Side-chain swaps in a nanobody against a cupin domain-containing protein

The target is a cupin domain-containing protein from Gammaproteobacteria.

Target sequence: MKASIAGVVASLPEIWRSRVLGTVGNANIKVIKMGGEGIPPEVHDDFDELLLVLDGELPLVVEGEQFTLKAGEYYFVPKGAWHSVPARSFGVLLLVDVGQGKPAAP

Starting nanobody, numbered sequentially rather than by an antibody scheme: QLQLVESGGGLVQAGGSLRLSCTASGSADTMGWFRQGPGKEREFVASISGSGRSTYYVDSVKGRFTISRDNAKNTLYLQMNSLKSEDTAVYYCAASTGSLDLGYAHWGKGTRVTVSS

Modelled complex:
């Protein structure tokens, strides 16, 4: 199936809310719009996460080390690693995880 | 919608201790505490993984605050020791999915902590 990432991003309701493009085996392929104050420190105990910048920039802190990913760059966040996104992110991020992420309960 | 309710705030003298609790209406993944001091923006304080095995603290509270959770009761705790006047704030409980997707999407209404000198 052919689809446009620009089209998908245009339909996203808010920053930091992903859209699943599809799955490959157990891997979820997601796209997300970056922005705002970013994401405070988080960790996933049970899965790794690939972060790939499709457009813009992602400032990222992983286990206390800060760096910035630019379009075409990626970082593989290992499970158990605390990570956060400082302010001033922008653009489009592709995420790949295998998370068994529990949805927020009603 | 996941509901979060904080309790345990109050007035305490500097050097004293308080224990905050947050009861969730259901299970949650990563949970954390945030605070907003007078005239300041809300800031991150501490978080704990969904399993409770891993924690993260801002430097200003390391060694003084301890975050913990009891998943059987869907309850998050913050033990605050050696309190300082700069710890005066409204403390908020928050929950996330444990990934950059959504971040901390669920928030309580806060509980007030006042540290008098």

Every structure and every effect on binding described here comes from computation, not from experiment.

1. The first mutant makes the swap S47K in the starting nanobody, the initial template, where S47 rests against target W82. Following the swap, the complex is predicted to be far less stable, and the template is kept. No reliable binding pose emerges, so crowding by the long, charged lysine is only a conjecture.

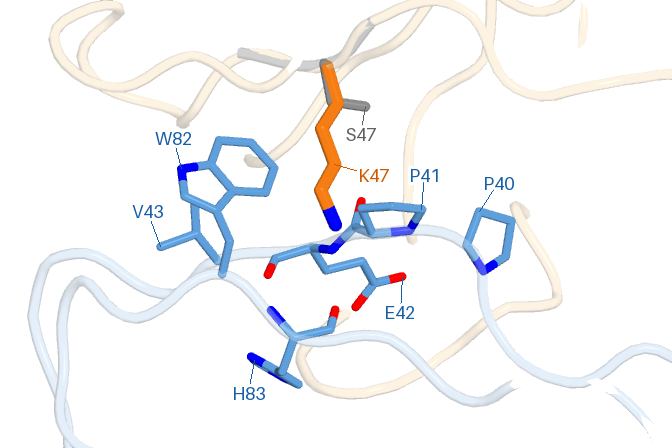
S47K laid onto the template's pose near target P41, V43 and W82, with the old side chain gray, the new one orange and target residues blue. The close-ups each come from a single predicted structure, whose polar contacts are dashed; the description keeps to bonds found in a majority of the models.

2. Consider S54G/L100I. Binder S54 hydrogen-bonds to and lies against target W82, while L100 has no steady partner. The pair is predicted to hurt binding and is dropped. G54 only grazes W82, although I100 meets target K30 and bonds through its backbone to target S18. Lost contact with the tryptophan may outweigh these gains, but neither swap is isolated.

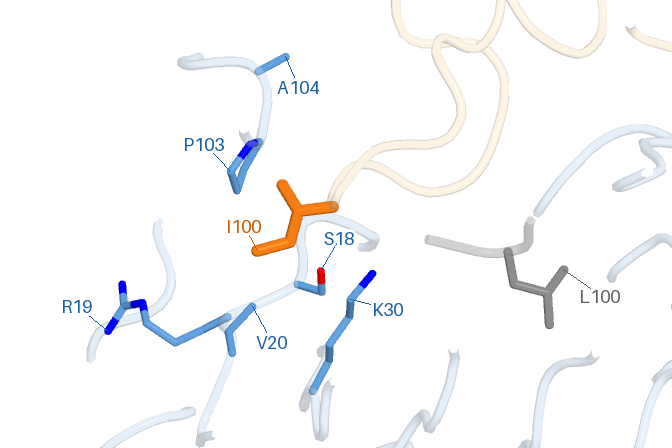
L100I near target S18 and K30, with the old binder laid onto the new pose.

3. T55Y replaces a threonine that just brushes target W82. Once it is made, the binder is expected to grip about as tightly as the template, which stays. The tyrosine also only brushes W82, suggesting that bulk here adds little to the interface.

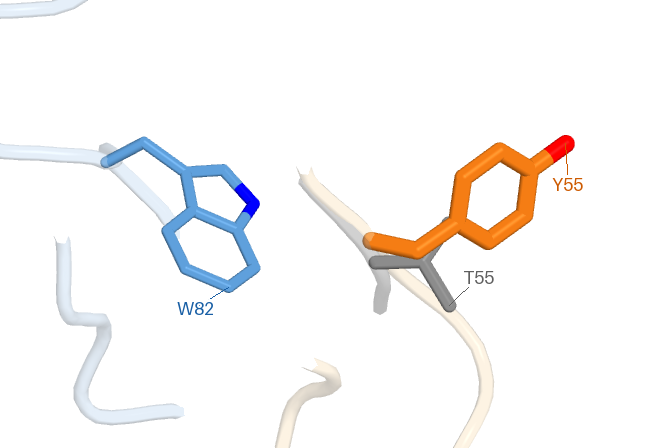
T55Y beside target W82.

4. S54L removes the serine that touches and hydrogen-bonds to target W82. The mutant is predicted to bind about as tightly as the template and is not adopted. Leucine lies against target V43, G80 and W82, so wider nonpolar contact probably compensates for the missing bond.

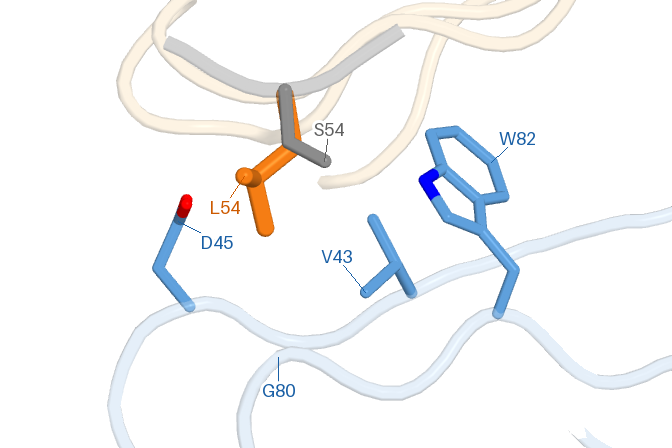
S54L among target V43, D45, G80 and W82.

5. In R53K/Y56N, the old arginine has no lasting contact and the tyrosine lies against target P41 and W82. The modelled complex is about equally stable, and the template stands. K53 remains unengaged and N56 reaches both of the tyrosine's partners, so an aromatic ring seems dispensable here.

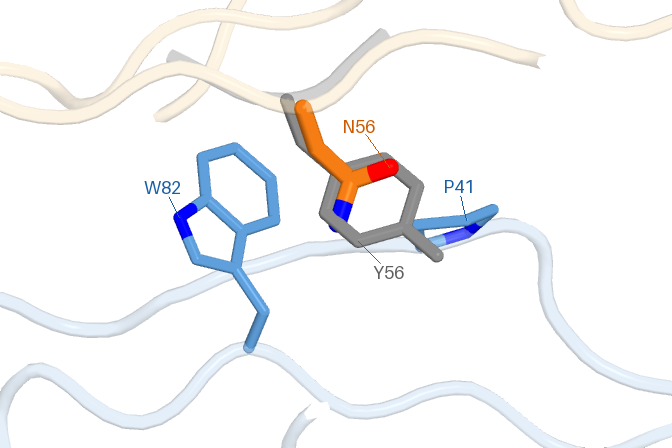
Y56N beside target P41 and W82.

6. Next comes S49Y/D101L. Binder S49 hydrogen-bonds to target D45, while D101 hydrogen-bonds to target S18 and forms a salt bridge with target K30. The pair severely hurts predicted binding and is discarded. No dependable pose is found. Both swaps replace short polar groups with larger or greasier ones, and either could be responsible.

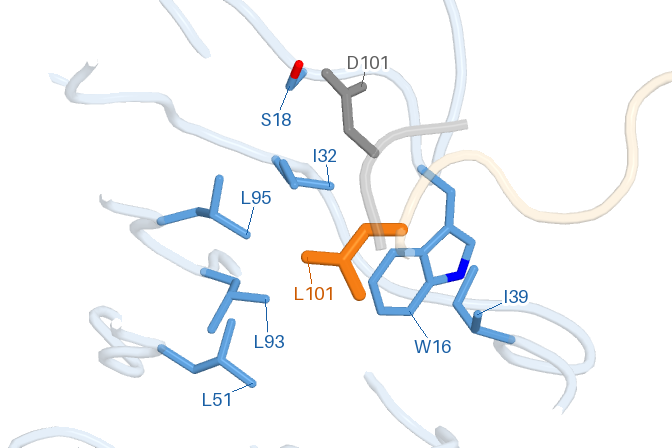
D101L with target W16, S18, I32, I39 and L95.

7. S54L/L100Y changes the serine bonded to target W82 and a leucine without a steady partner. With both made, the binder is expected to grip about as tightly as the template, which is retained. The pose shifts: L54 again meets target V43, G80 and W82, and Y100 touches target P103 and bonds through its backbone to target S18. Binder D101 loses its bond to the S18 backbone, so gains and losses may cancel.

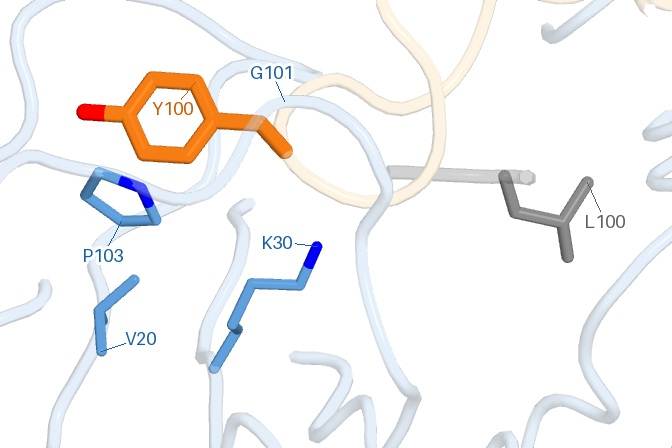
L100Y near target V20, K30 and P103, with the old binder laid onto the new pose.

8. T30N replaces a threonine that hydrogen-bonds to the backbone of target V43. Following this swap, the binder is predicted to bind more tightly, and it becomes the template. Asparagine keeps the bond and also contacts target E42, probably because its amide reaches further. The pose shifts too, and binder D101 gives up its bond to the target S18 backbone, so the effect may not be purely local.

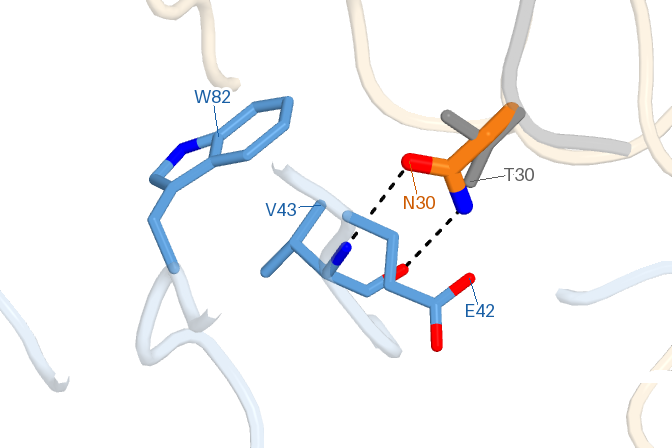
T30N beside target E42, V43 and W82.

9. N30V/Y56W alters that asparagine, which engages target E42 and V43, and the tyrosine on target P41 and W82. The complex is computed to be about equally stable, and neither swap is kept. V30 loses the hydrogen bond but touches target E42 and W82, while W56 adds target E63. Extra surface contact plausibly offsets the lost bond.

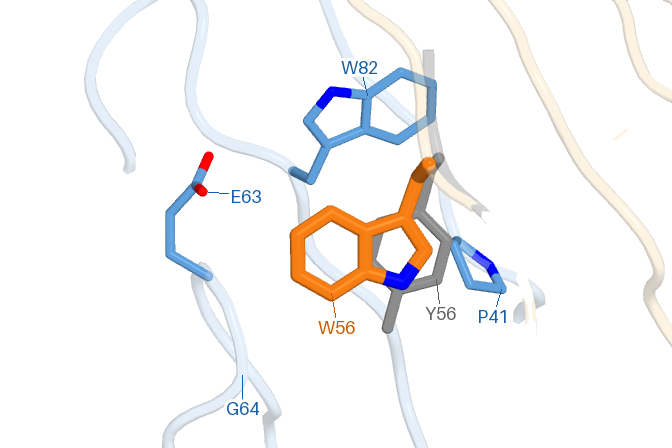
Y56W among target P41, E63 and W82.

10. We turn to S49Y/G98L, which replaces the serine bonded to target D45 and a glycine with no steady contact. Predicted binding suffers greatly, and the template stays. Y49 presses against target V43, H44 and D45 and bonds to target D46, but the pose moves and binder S51 loses its bonds to D45. Both mutants containing S49Y fare badly, which points to bulk at position 49 without isolating it.

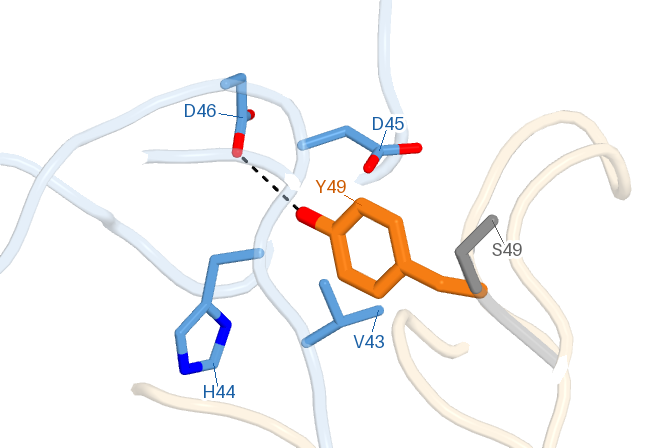
S49Y beside target V43, H44, D45 and D46.

11. L100N/L102I changes two leucines. In the current template, L100 touches target Q100 and bonds through its backbone to target S18, while L102 sits against target W16, I32 and L95. Once both swaps are made, the binder is expected to grip more tightly, and the mutant becomes the template. N100 adds a backbone-to-backbone bond with S18, and I102 contacts target W16, S18, I32 and I39. Together they may seat the loop better while keeping a nonpolar side chain on the hydrophobic patch.

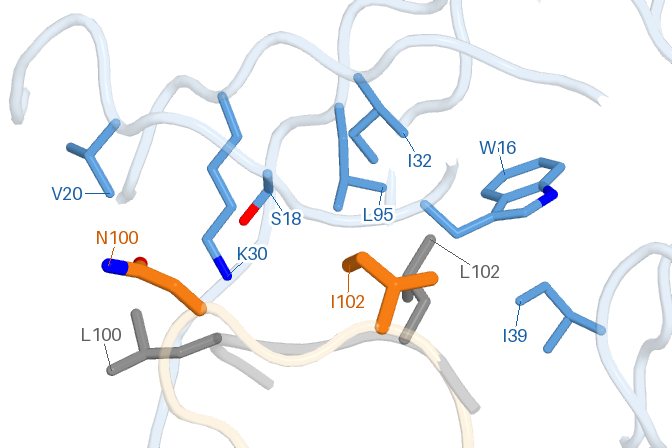
L100N/L102I with target W16, S18, I32, I39 and L95.

12. D29S removes a binder carboxylate lying near the like charge of target D45. The mutant is predicted to bind about as tightly as the template and is set aside. S29 finds no steady partner, and binder S99 loses its backbone bond to target K30. The repulsion may be weak, or its relief offset by that loss.

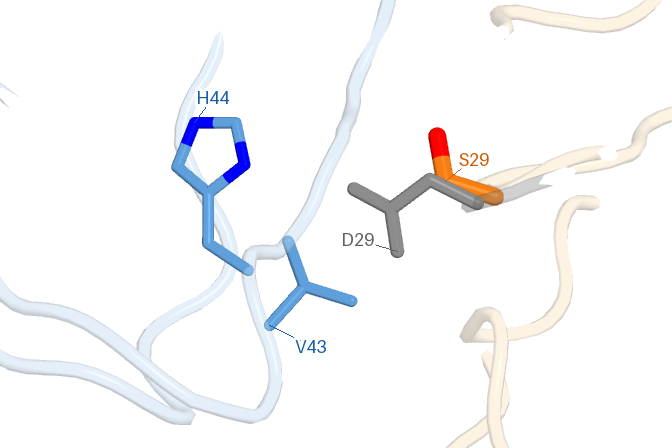
D29S near target V43 and H44.

13. In S99D/D101R, the old serine bonds through its backbone to target K30, and the aspartate by now only grazes target R17. Following the swaps, the complex is predicted to be more stable, and both enter the template. D99 has no lasting contact, R101 just brushes target W16 and R17, and binder N100 gains contact with R17. These modest changes do not clearly explain the improvement.

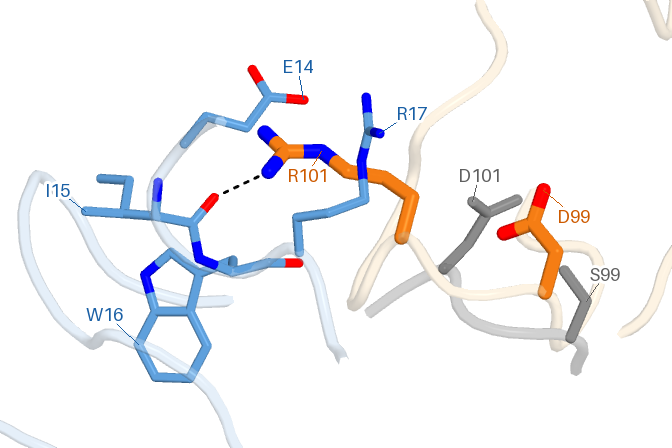
S99D/D101R near target E14, I15, W16 and R17.

14. Consider N100E/R101Y. Binder N100 touches target R17 and makes backbone bonds with target S18, while R101 grazes target W16 and R17. Predicted binding hardly changes, and the template is kept. E100 preserves the backbone bonds and forms a salt bridge with R17, to which Y101 also hydrogen-bonds. Such polar contacts may repay little more than the cost of displacing water.

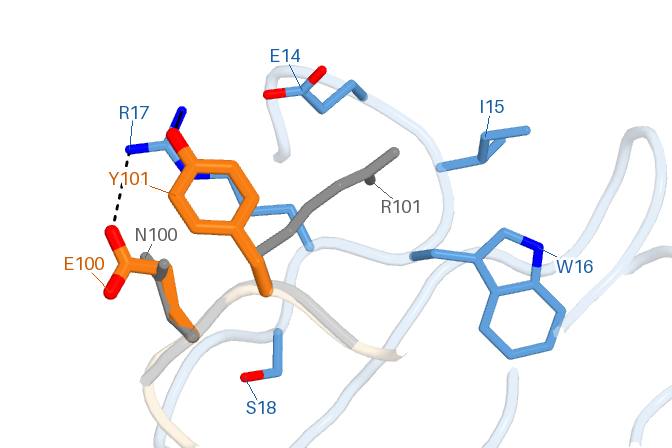
N100E/R101Y near target W16, R17 and S18.

15. R101K exchanges the arginine that skims target W16 and R17 for another cation. The binder is then expected to grip about as tightly as the template, which remains. Lysine forms a salt bridge with target E14, bonds to the target I15 backbone and touches R17. Restraining a flexible side chain may cancel the benefit.

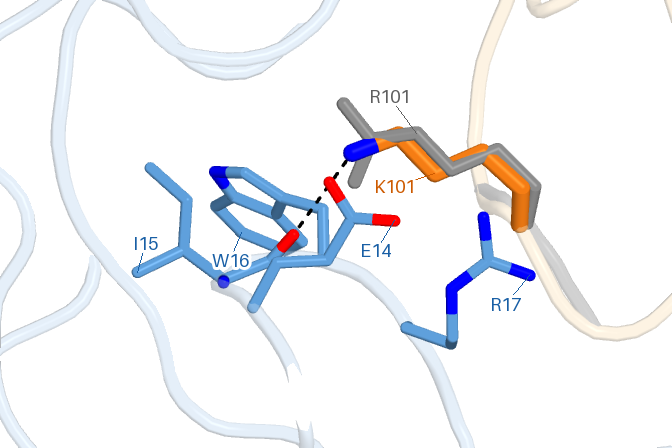
R101K near target E14, I15 and R17.

16. S49R/G50D alters two residues that hydrogen-bond to target D45, the glycine through its backbone. The mutant is predicted to bind far less tightly and is rejected. R49 forms a salt bridge with D45, but D50 brings a like charge close to it, and binder S51 loses its backbone bond there. One ion pair apparently cannot make up for added repulsion and a disturbed hydrogen-bond network.

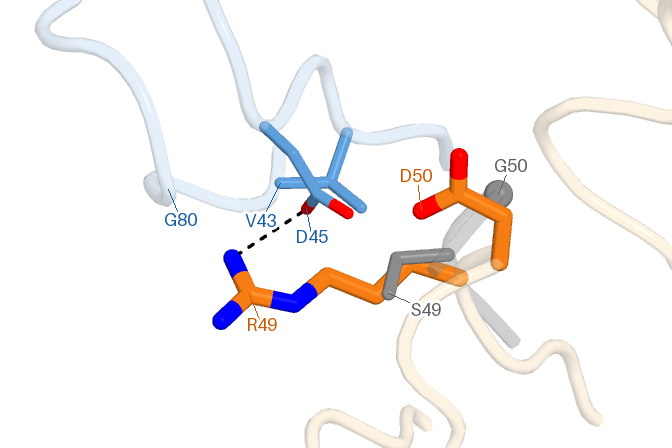
S49R/G50D around target V43, D45 and G80.

17. R101D/I102S replaces the arginine grazing target W16 and R17 and the isoleucine resting on target W16, I32 and I39. The modelled complex is less stable, so the template stands. D101 gains a salt bridge with R17, while S102 keeps the backbone bond to W16 but no longer reaches I32. Poorer hydrophobic contact is a likely cause, although the charge reversal may contribute.

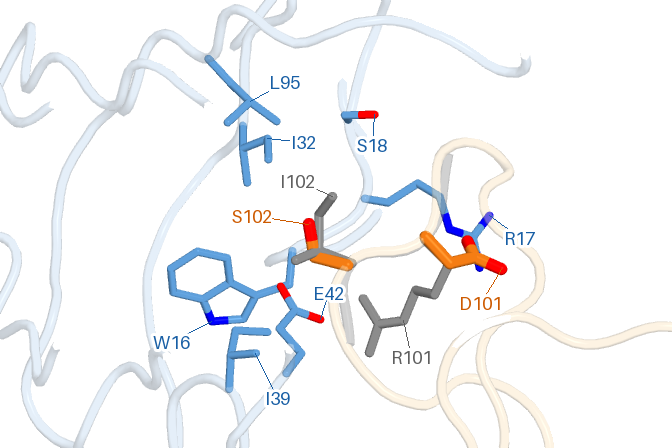
R101D/I102S with target W16, R17, I32 and I39.

The best design carries T30N/S99D/L100N/D101R/L102I. Its interface is modelled with confidence, and it is predicted to bind far better than the starting nanobody.

Final sequence: QLQLVESGGGLVQAGGSLRLSCTASGSADNMGWFRQGPGKEREFVASISGSGRSTYYVDSVKGRFTISRDNAKNTLYLQMNSLKSEDTAVYYCAASTGDNRIGYAHWGKGTRVTVSS

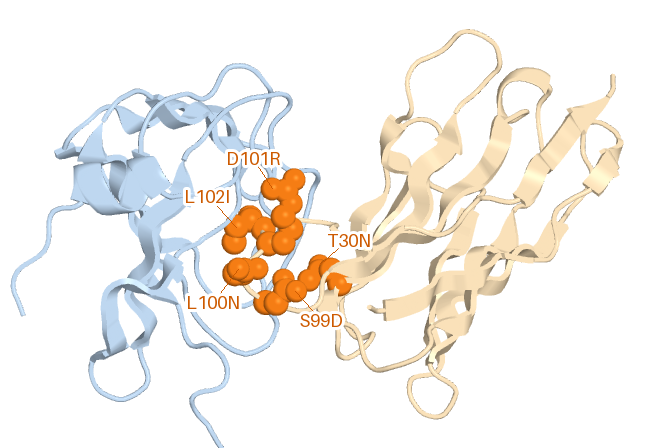
The final complex, with the target pale blue, the binder pale orange and the side chains that differ from the start as orange spheres.

The predictions favor small residues around target D45, which binder S49, G50 and S51 hold through side-chain and backbone hydrogen bonds. Binder F34, F44, Y56 and Y104 cover target P40 and P41 with aromatic rings, and S47, S54 and Y56 surround target W82. Leucine at 54 and asparagine or tryptophan at 56 appear tolerated. At position 30, asparagine is preferred to threonine, keeping the bond to target V43 while reaching E42.

Along target W16 to S18, the predictions favor backbone pairing by binder N100 and I102, with a branched hydrophobic side chain at 102 against target W16, I32 and I39. Extra salt bridges from positions 100 and 101 bring no evident predicted gain. Lysine at 47 is disfavored, and paired swaps suggest also avoiding bulk at 49, an acid at 50, glycine at 54 and a small polar residue at 102.